Student: The target is urease subunit gamma from Blochmanniella floridana: MKLLPREIDKLLLFTAALLAERRKKRGLKLNYPEAIALISFVVLEGARDGKNVAELMEIGRNVLSKDDVIPGVSEMISNVQIEATFLDGTKLVTIHDPII

The starting nanobody, numbered sequentially like the target, is: EVQLLESGGGEVQPGGSLRLSCAASGFTFSFLLASWYRQAPGKQREWVSTIFDDGTTKYAESVKGRFTISRDNAKNTLYLQMSSLRAEDTAVYYCAKMYPDESISFFFAEEYWGQGTLVTVKP

In silico complex, binder last:
């Protein structure tokens, strides 16, 4: 079976997000790529669940707080952008200042 | 083997300037997030600045406009140019690499830190 590069990236994102979620549940502070992966994954799964862009922008801002990440990560991430597929097409979802 | 060695610390008067350097071996800064952190006595380590793989820079509010992060890919060296120094900037400064975008390190959440270089701003 061959995967497109984009499909491979999404599988890697999913794996990274699962690891990040498990680490967060253990009480570990997440680093920069773990935070990006988890937020992006929640947005992608929400799109698959039928949520619209406006709902996902709200959900994406509630995934992680400053206490969930190592110092500086909230400031390093000014936005998270993820391309998601909806019933009416593929759209870019941008989560601004996702970690408060 | 990943190693980070900070240098350039010292004593300086308020309003003075210093340039910190961080020499790296075992990896290349040009494809990574690289950061400066600092820790004052009795305080938690705090983030100072990050340079991203695309050259974008970000700064903590307390240092914005006074500090400049940069890197020299030919020398594999990260820099922090500090100006308008204040007593509050007195700390041990650490460079750090925080990336696991393409290596086993991502899955084990490894953070690499140097030994630090002391900056003292005399009152």
């Amino acid at each position: 079976m061959k995967l497109l590069p984009r499909e491979i990236d999404k599988l890697l994102l999913f794996t990274a997000a699962l690891l990040a979620e498990r680490r967060k549940k253990r009480g570990l502070k997440l680093n920069y790529p773990e935070a990006i992966a988890l937020i992006s994954f929640v947005v992608l799964e929400g799109a698959r669940d039928g949520k619209n862009v406006a709902e996902l922008m709200e959900i994406g801002r509630n995934v992680l707080s400053k206490d969930d990440v190592i110092p500086g990560v909230s400031e390093m991430i000014s936005n998270v952008q993820i391309e998601a597929t909806f019933l009416d097409g593929t759209k870019l979802v941008t989560i601004h200042d996702p970690i408060i | 083997e990943v190693q980070l060695l900070e240098s350039g610390g010292g004593e300086v008067q308020p309003g003075g300037s210093l340039r910190l350097s961080c020499a790296a071996s075992g990896f290349t800064f040009s494809f990574l997030l690289a950061s400066w952190y600092r820790q004052a006595p009795g305080k938690q380590r705090e983030w100072v600045s990050t340079i991203f793989d695309d050259g974008t820079t970000k700064y903590a509010e307390s240092v914005k406009g006074r500090f400049t992060i940069s890197r020299d890919n030919a020398k594999n060296t990260l820099y922090l140019q500090m100006s308008s120094l204040r007593a509050e900037d007195t700390a041990v400064y650490y460079c750090a690499k925080m990336y696991p975008d393409e290596s086993i390190s991502f899955f084990f959440a490894e953070e690499y830190w140097g030994q630090g270089t002391l900056v003292t701003v005399k009152p």

Tutor: Every structure and change in binding described here is predicted, not measured.

Student: What comes of the first step, Pro100Met/Ala109Tyr in the binder's CDR3?

Tutor: It scores above the start and becomes the reference, the design that further mutations build on. Ala109 has no steady contact, whereas Tyr109 rests on target Pro33, and aromatic rings pair well with proline. Position 100 has no lasting contact before or after, but the two contributions can't be separated.

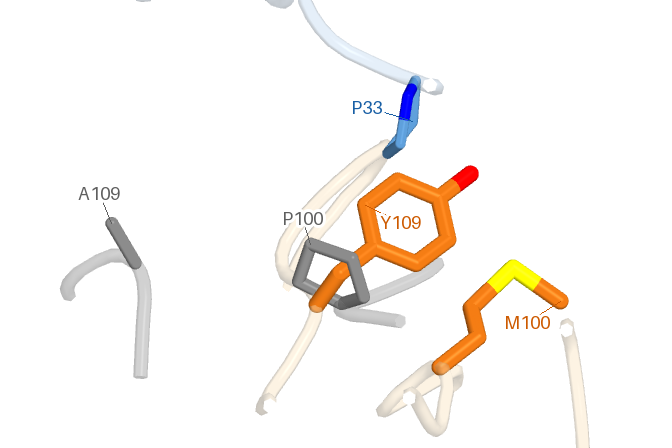
Ala109Tyr and Pro100Met with target Pro33; old side chains are gray, new ones orange and target residues blue. Each close-up shows one of several predicted models, with close polar atoms joined by dashes; a bond that most other predictions lack is treated as absent in the text.

Student: What about Leu33Ile in CDR1?

Tutor: That scores below the reference, so leucine stays. Both side chains touch target Tyr32, but amid other shifts, binder Thr50 loses target Met76 and binder Met98 loses target Asn31. Branching nearer the backbone may disturb the fit.

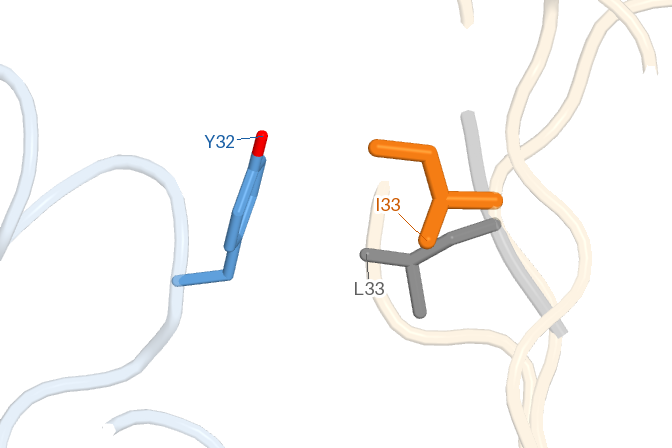
Leu33Ile with target Tyr32.

Student: And Leu33Ser/Phe106Pro/Tyr109Ala?

Tutor: It is expected to be a far weaker binder. The old side chains meet target Tyr32, Leu12 and Pro33, respectively, and the mutant can't be placed reliably. Shrinking all three may remove too much nonpolar surface, though none can be blamed alone.

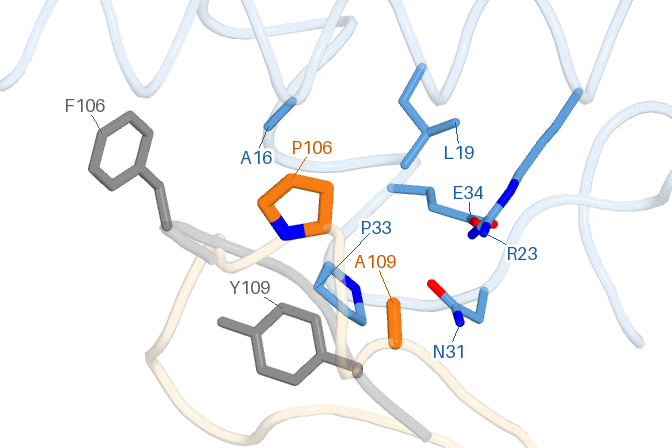
Phe106Pro and Tyr109Ala with target Ala16, Leu19, Arg23, Asn31, Pro33 and Glu34.

Student: How does Phe52Val in CDR2 fare?

Tutor: It scores far below the reference. Phe52 lies against target Tyr32 and Met76, and valine leaves no trustworthy model of the complex. It is probably too short to span them.

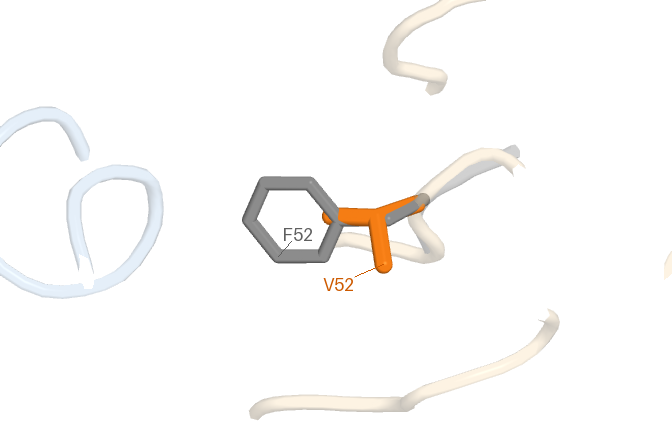
Phe52Val in the binder.

Student: What does Leu33Val do?

Tutor: A much weaker binder is expected. Valine still reaches target Tyr32, but binder Leu32, Tyr37 and Met98 stop packing against target Pro33, Pro71 and Asn31, respectively. It branches like isoleucine and is smaller, which may explain the larger drop.

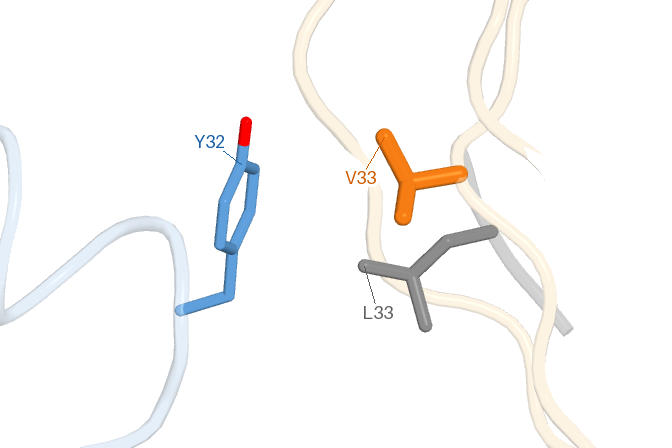
Leu33Val with target Tyr32.

Student: And Thr50Leu in CDR2?

Tutor: This falls far below the reference. Threonine sits against target Met76, while the leucine variant has no dependable placement. There may be too little room there for a larger side chain.

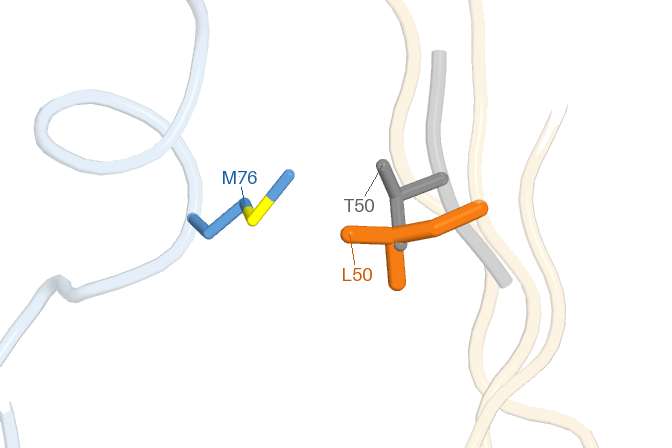
Thr50Leu with target Met76.

Student: What happens with Met100Phe/Ser103Arg/Phe106Pro in CDR3?

Tutor: It is expected to be a stronger binder and becomes the reference. Positions 100 and 103 have no steady contact before or after. Phe106 lies on target Leu12, whereas Pro106 only grazes target Pro33. Binder Ser105 takes over at Leu12, and binder Phe107 gains target Leu13 and Ala37. Proline may shape the loop so that Phe107 settles against these nonpolar helix residues, but its effect isn't isolated.

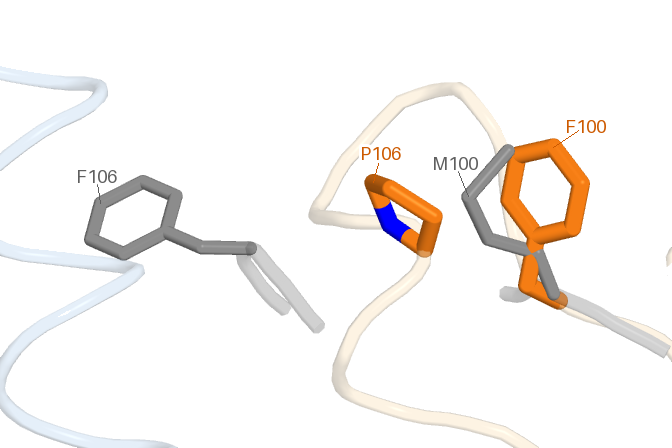
Phe106Pro and Met100Phe in the binder.

Student: How about Leu33Ile/Ser105Trp?

Tutor: The pair scores far below the new reference. Ile33 keeps target Tyr32, but position 105 trades target Leu12 for Pro33 and Ala37. The binder shifts, and its Phe107 loses target Leu13. Isoleucine is already unfavorable alone, and tryptophan's bulk may add to the cost.

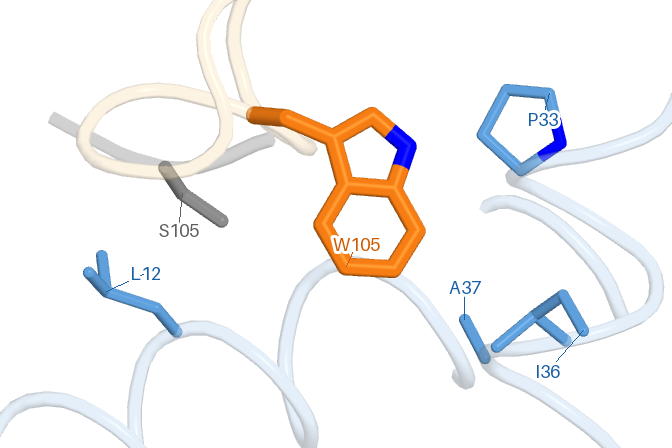
Ser105Trp with target Leu12, Pro33, Ile36 and Ala37.

Student: And Phe52Ile/Tyr109His?

Tutor: It scores about level, so the reference stands. Ile52 keeps target Tyr32 and Met76, suggesting that nonpolar reach matters more there than a ring. Tyr109 hydrogen-bonds to target Asn31 and Glu34; histidine keeps the Asn31 bond and the contact with target Pro33, so the Glu34 bond looks dispensable.

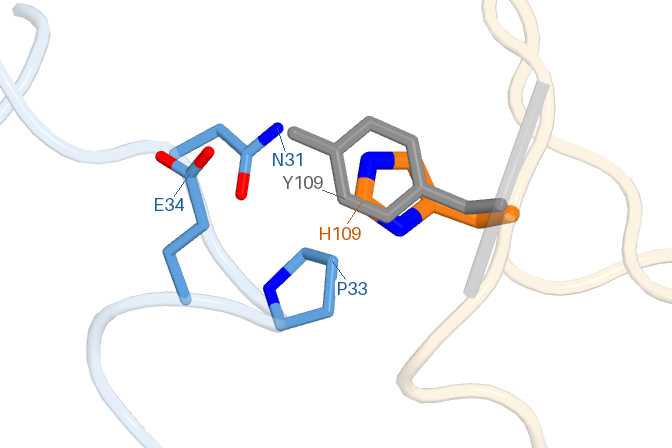
Tyr109His with target Asn31, Pro33 and Glu34.

Student: What does Met98Leu in CDR3 give?

Tutor: It is expected to be a far weaker binder. Either residue touches target Pro33, but binder Trp47, Phe52 and Ser105 lose target Pro71, Met76 and Leu12, respectively, and gains elsewhere don't compensate. Methionine's flexible, unbranched chain may fit where leucine nudges the interface out of line.

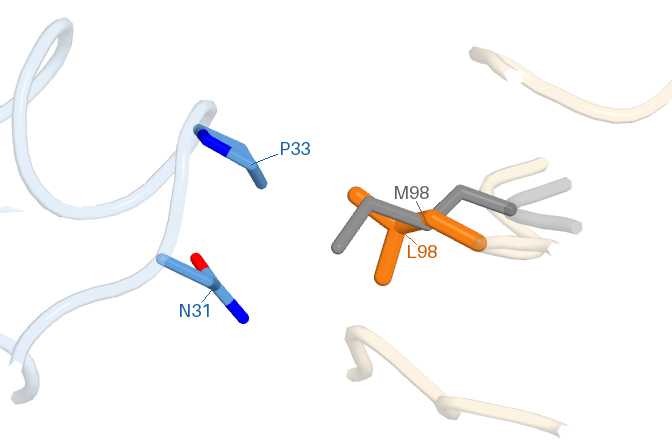
Met98Leu with target Asn31 and Pro33.

Student: What about Phe107Trp/Tyr109Gln?

Tutor: Predicted binding is about unchanged, and neither mutation is kept. Trp107 covers target Leu13, Ala16, Ile36 and Ala37, as phenylalanine does, and adds Leu12 and Pro33. Gln109 has only a backbone hydrogen bond to target Asn31, giving up tyrosine's packing and its bond to target Glu34. The patch seems to accept a larger ring, though the mutations could offset each other.

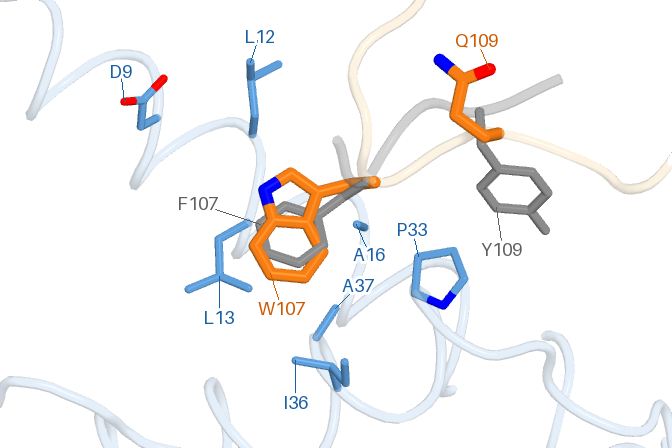
Phe107Trp/Tyr109Gln with target Leu12, Leu13, Ala16, Pro33, Ile36 and Ala37.

Student: And Ser105Val?

Tutor: That scores far below the reference. Serine rests on target Leu12, while valine merely brushes Leu12 and Thr15, and binder Phe107 loses target Leu13 and Ala16. A bulkier residue at 105 may pull Phe107 out of place, as the tryptophan variant also suggests.

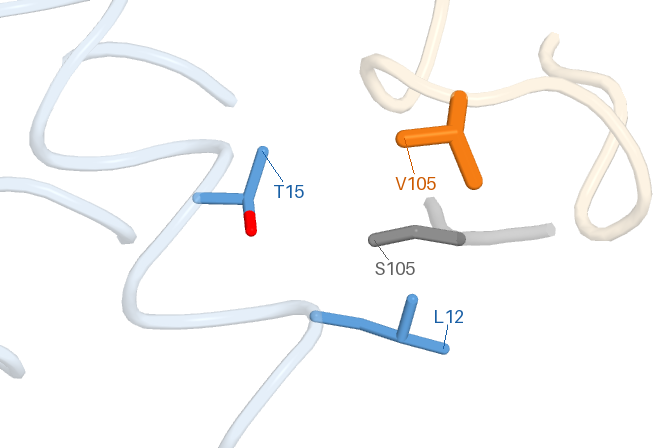
Ser105Val with target Leu12 and Thr15.

Student: How does Leu33His/Met98Val do?

Tutor: A much weaker binder is predicted. His33 stays on target Tyr32, but Val98 loses methionine's hold on target Pro33. Hydrogen bonds from binder Lys58 to target Ser78 and binder Tyr109 to target Glu34 also go. Histidine's polarity, valine's short reach or both could be responsible.

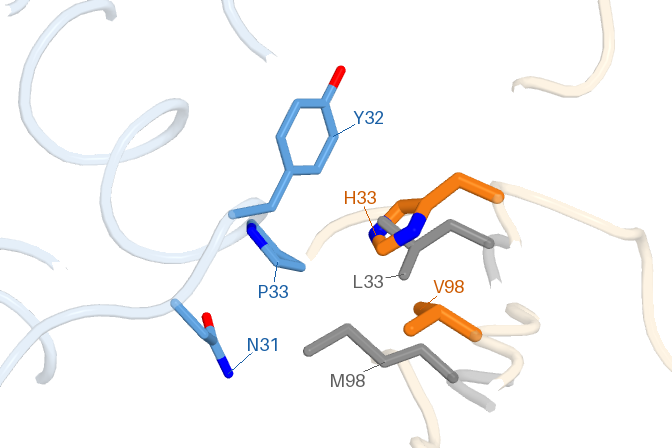
Leu33His/Met98Val with target Asn31, Tyr32 and Pro33.

Student: What of Lys58Ser/Ser105Thr?

Tutor: It lands far below the reference. Lys58, in CDR2, hydrogen-bonds to target Ser78 and Ser105 meets target Leu12, but the mutant's placement is uncertain. Serine lacks lysine's reach and threonine branches like valine, so either might hurt.

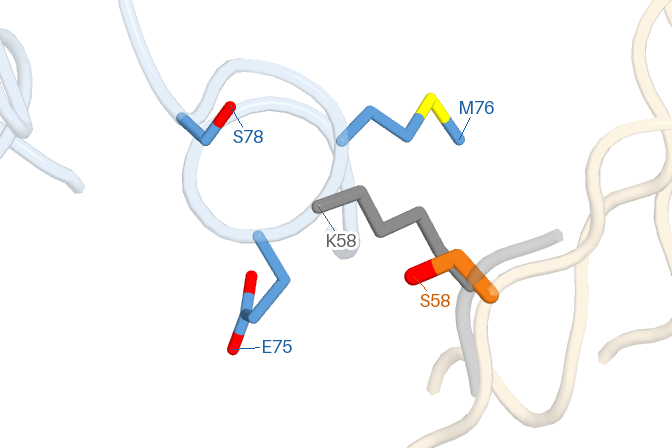
Lys58Ser with target Glu75, Met76 and Ser78.

Student: And Tyr109Ala alone?

Tutor: It scores above the reference and replaces it. Alanine gives up the hydrogen bonds to target Asn31 and Glu34 and hardly reaches Pro33. Meanwhile, binder Tyr37 gains packing against target Pro71, and binder Phe108 against target Ala16. In the remodelled loop, a small residue may let the rest sit better, even though tyrosine is part of the first step's gain.

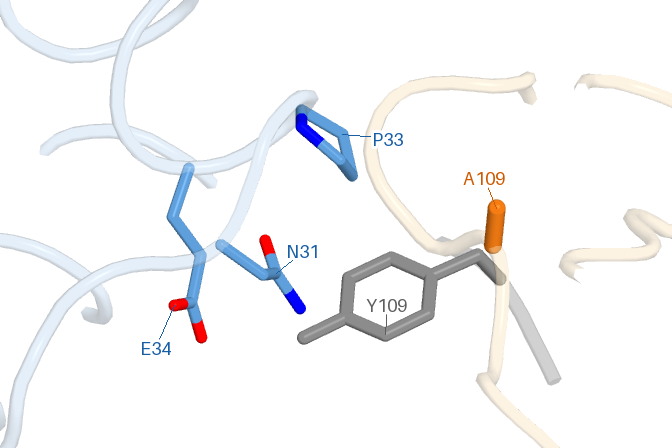
Tyr109Ala with target Asn31, Pro33 and Glu34.

Student: What follows from Leu32Tyr/Arg103Leu/Phe108Tyr?

Tutor: It is expected to be a far weaker binder. Binder position 32, in CDR1, loses its faint touch on target Tyr32, and Leu103 just skims target Arg23 and Asn31. Phe108 covers target Leu12, Thr15 and Ala16, whereas Tyr108 lies on target Leu28 and Lys29 and hydrogen-bonds to the backbone of Gly27 and Lys29. The binder shifts, perhaps because the hydroxyl suits the original patch poorly, though the other mutations may contribute.

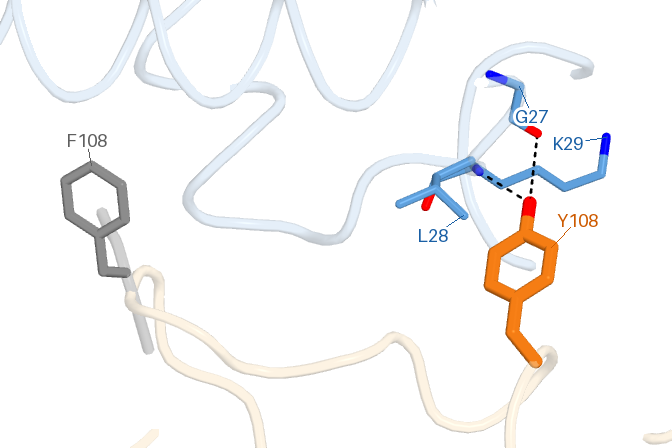
Phe108Tyr with target Gly27, Leu28 and Lys29.

Student: Which design is best overall?

Tutor: The one left by the lone Tyr109Ala step, which scores far above the start. Its net mutations are Pro100Phe/Ser103Arg/Phe106Pro: EVQLLESGGGEVQPGGSLRLSCAASGFTFSFLLASWYRQAPGKQREWVSTIFDDGTTKYAESVKGRFTISRDNAKNTLYLQMSSLRAEDTAVYYCAKMYFDERISPFFAEEYWGQGTLVTVKP

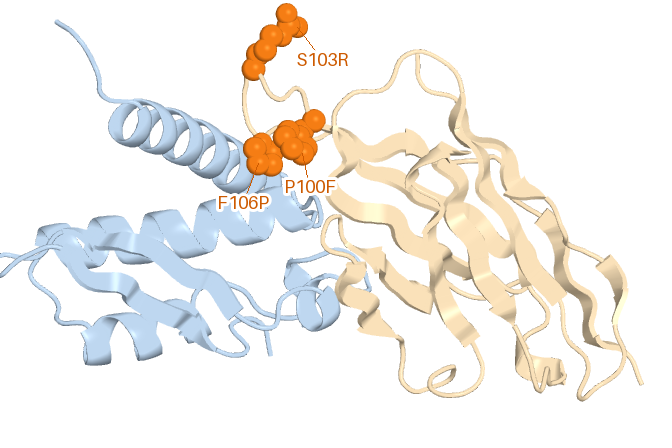
The final complex, with the target pale blue, the binder pale orange and side chains differing from the start as orange spheres.

Student: So what does this target want from a binder?

Tutor: The predictions favor aromatic cover for its helices: binder Phe107 on target Leu13, Ala16, Ile36 and Ala37, and binder Phe108 on target Leu12, Thr15 and Ala16. Tryptophan appears tolerated at 107. The best loop surrounds these rings with compact Ser105, Pro106 and Ala109. The retained mutations scarcely touch the target, so they probably act through loop shape.

Elsewhere they favor binder Leu33 on target Tyr32, flexible binder Met98 on target Asn31 and Pro33, and a large nonpolar residue at binder position 52 across target Tyr32 and Met76, with the binder's small Thr50 alongside. Framework Tyr37 hydrogen-bonds to the backbone of target Pro71, framework Trp47 covers target Pro71, Gly72, Glu75 and Met76, and binder Lys58 bonds to target Ser78, though none of these three is varied alone.

In the binder, they disfavor replacing Leu33 or Met98, shrinking position 52 to valine, and enlarging 50 or 105. Extra hydrogen bonds don't appear to pay when nonpolar packing is lost in exchange.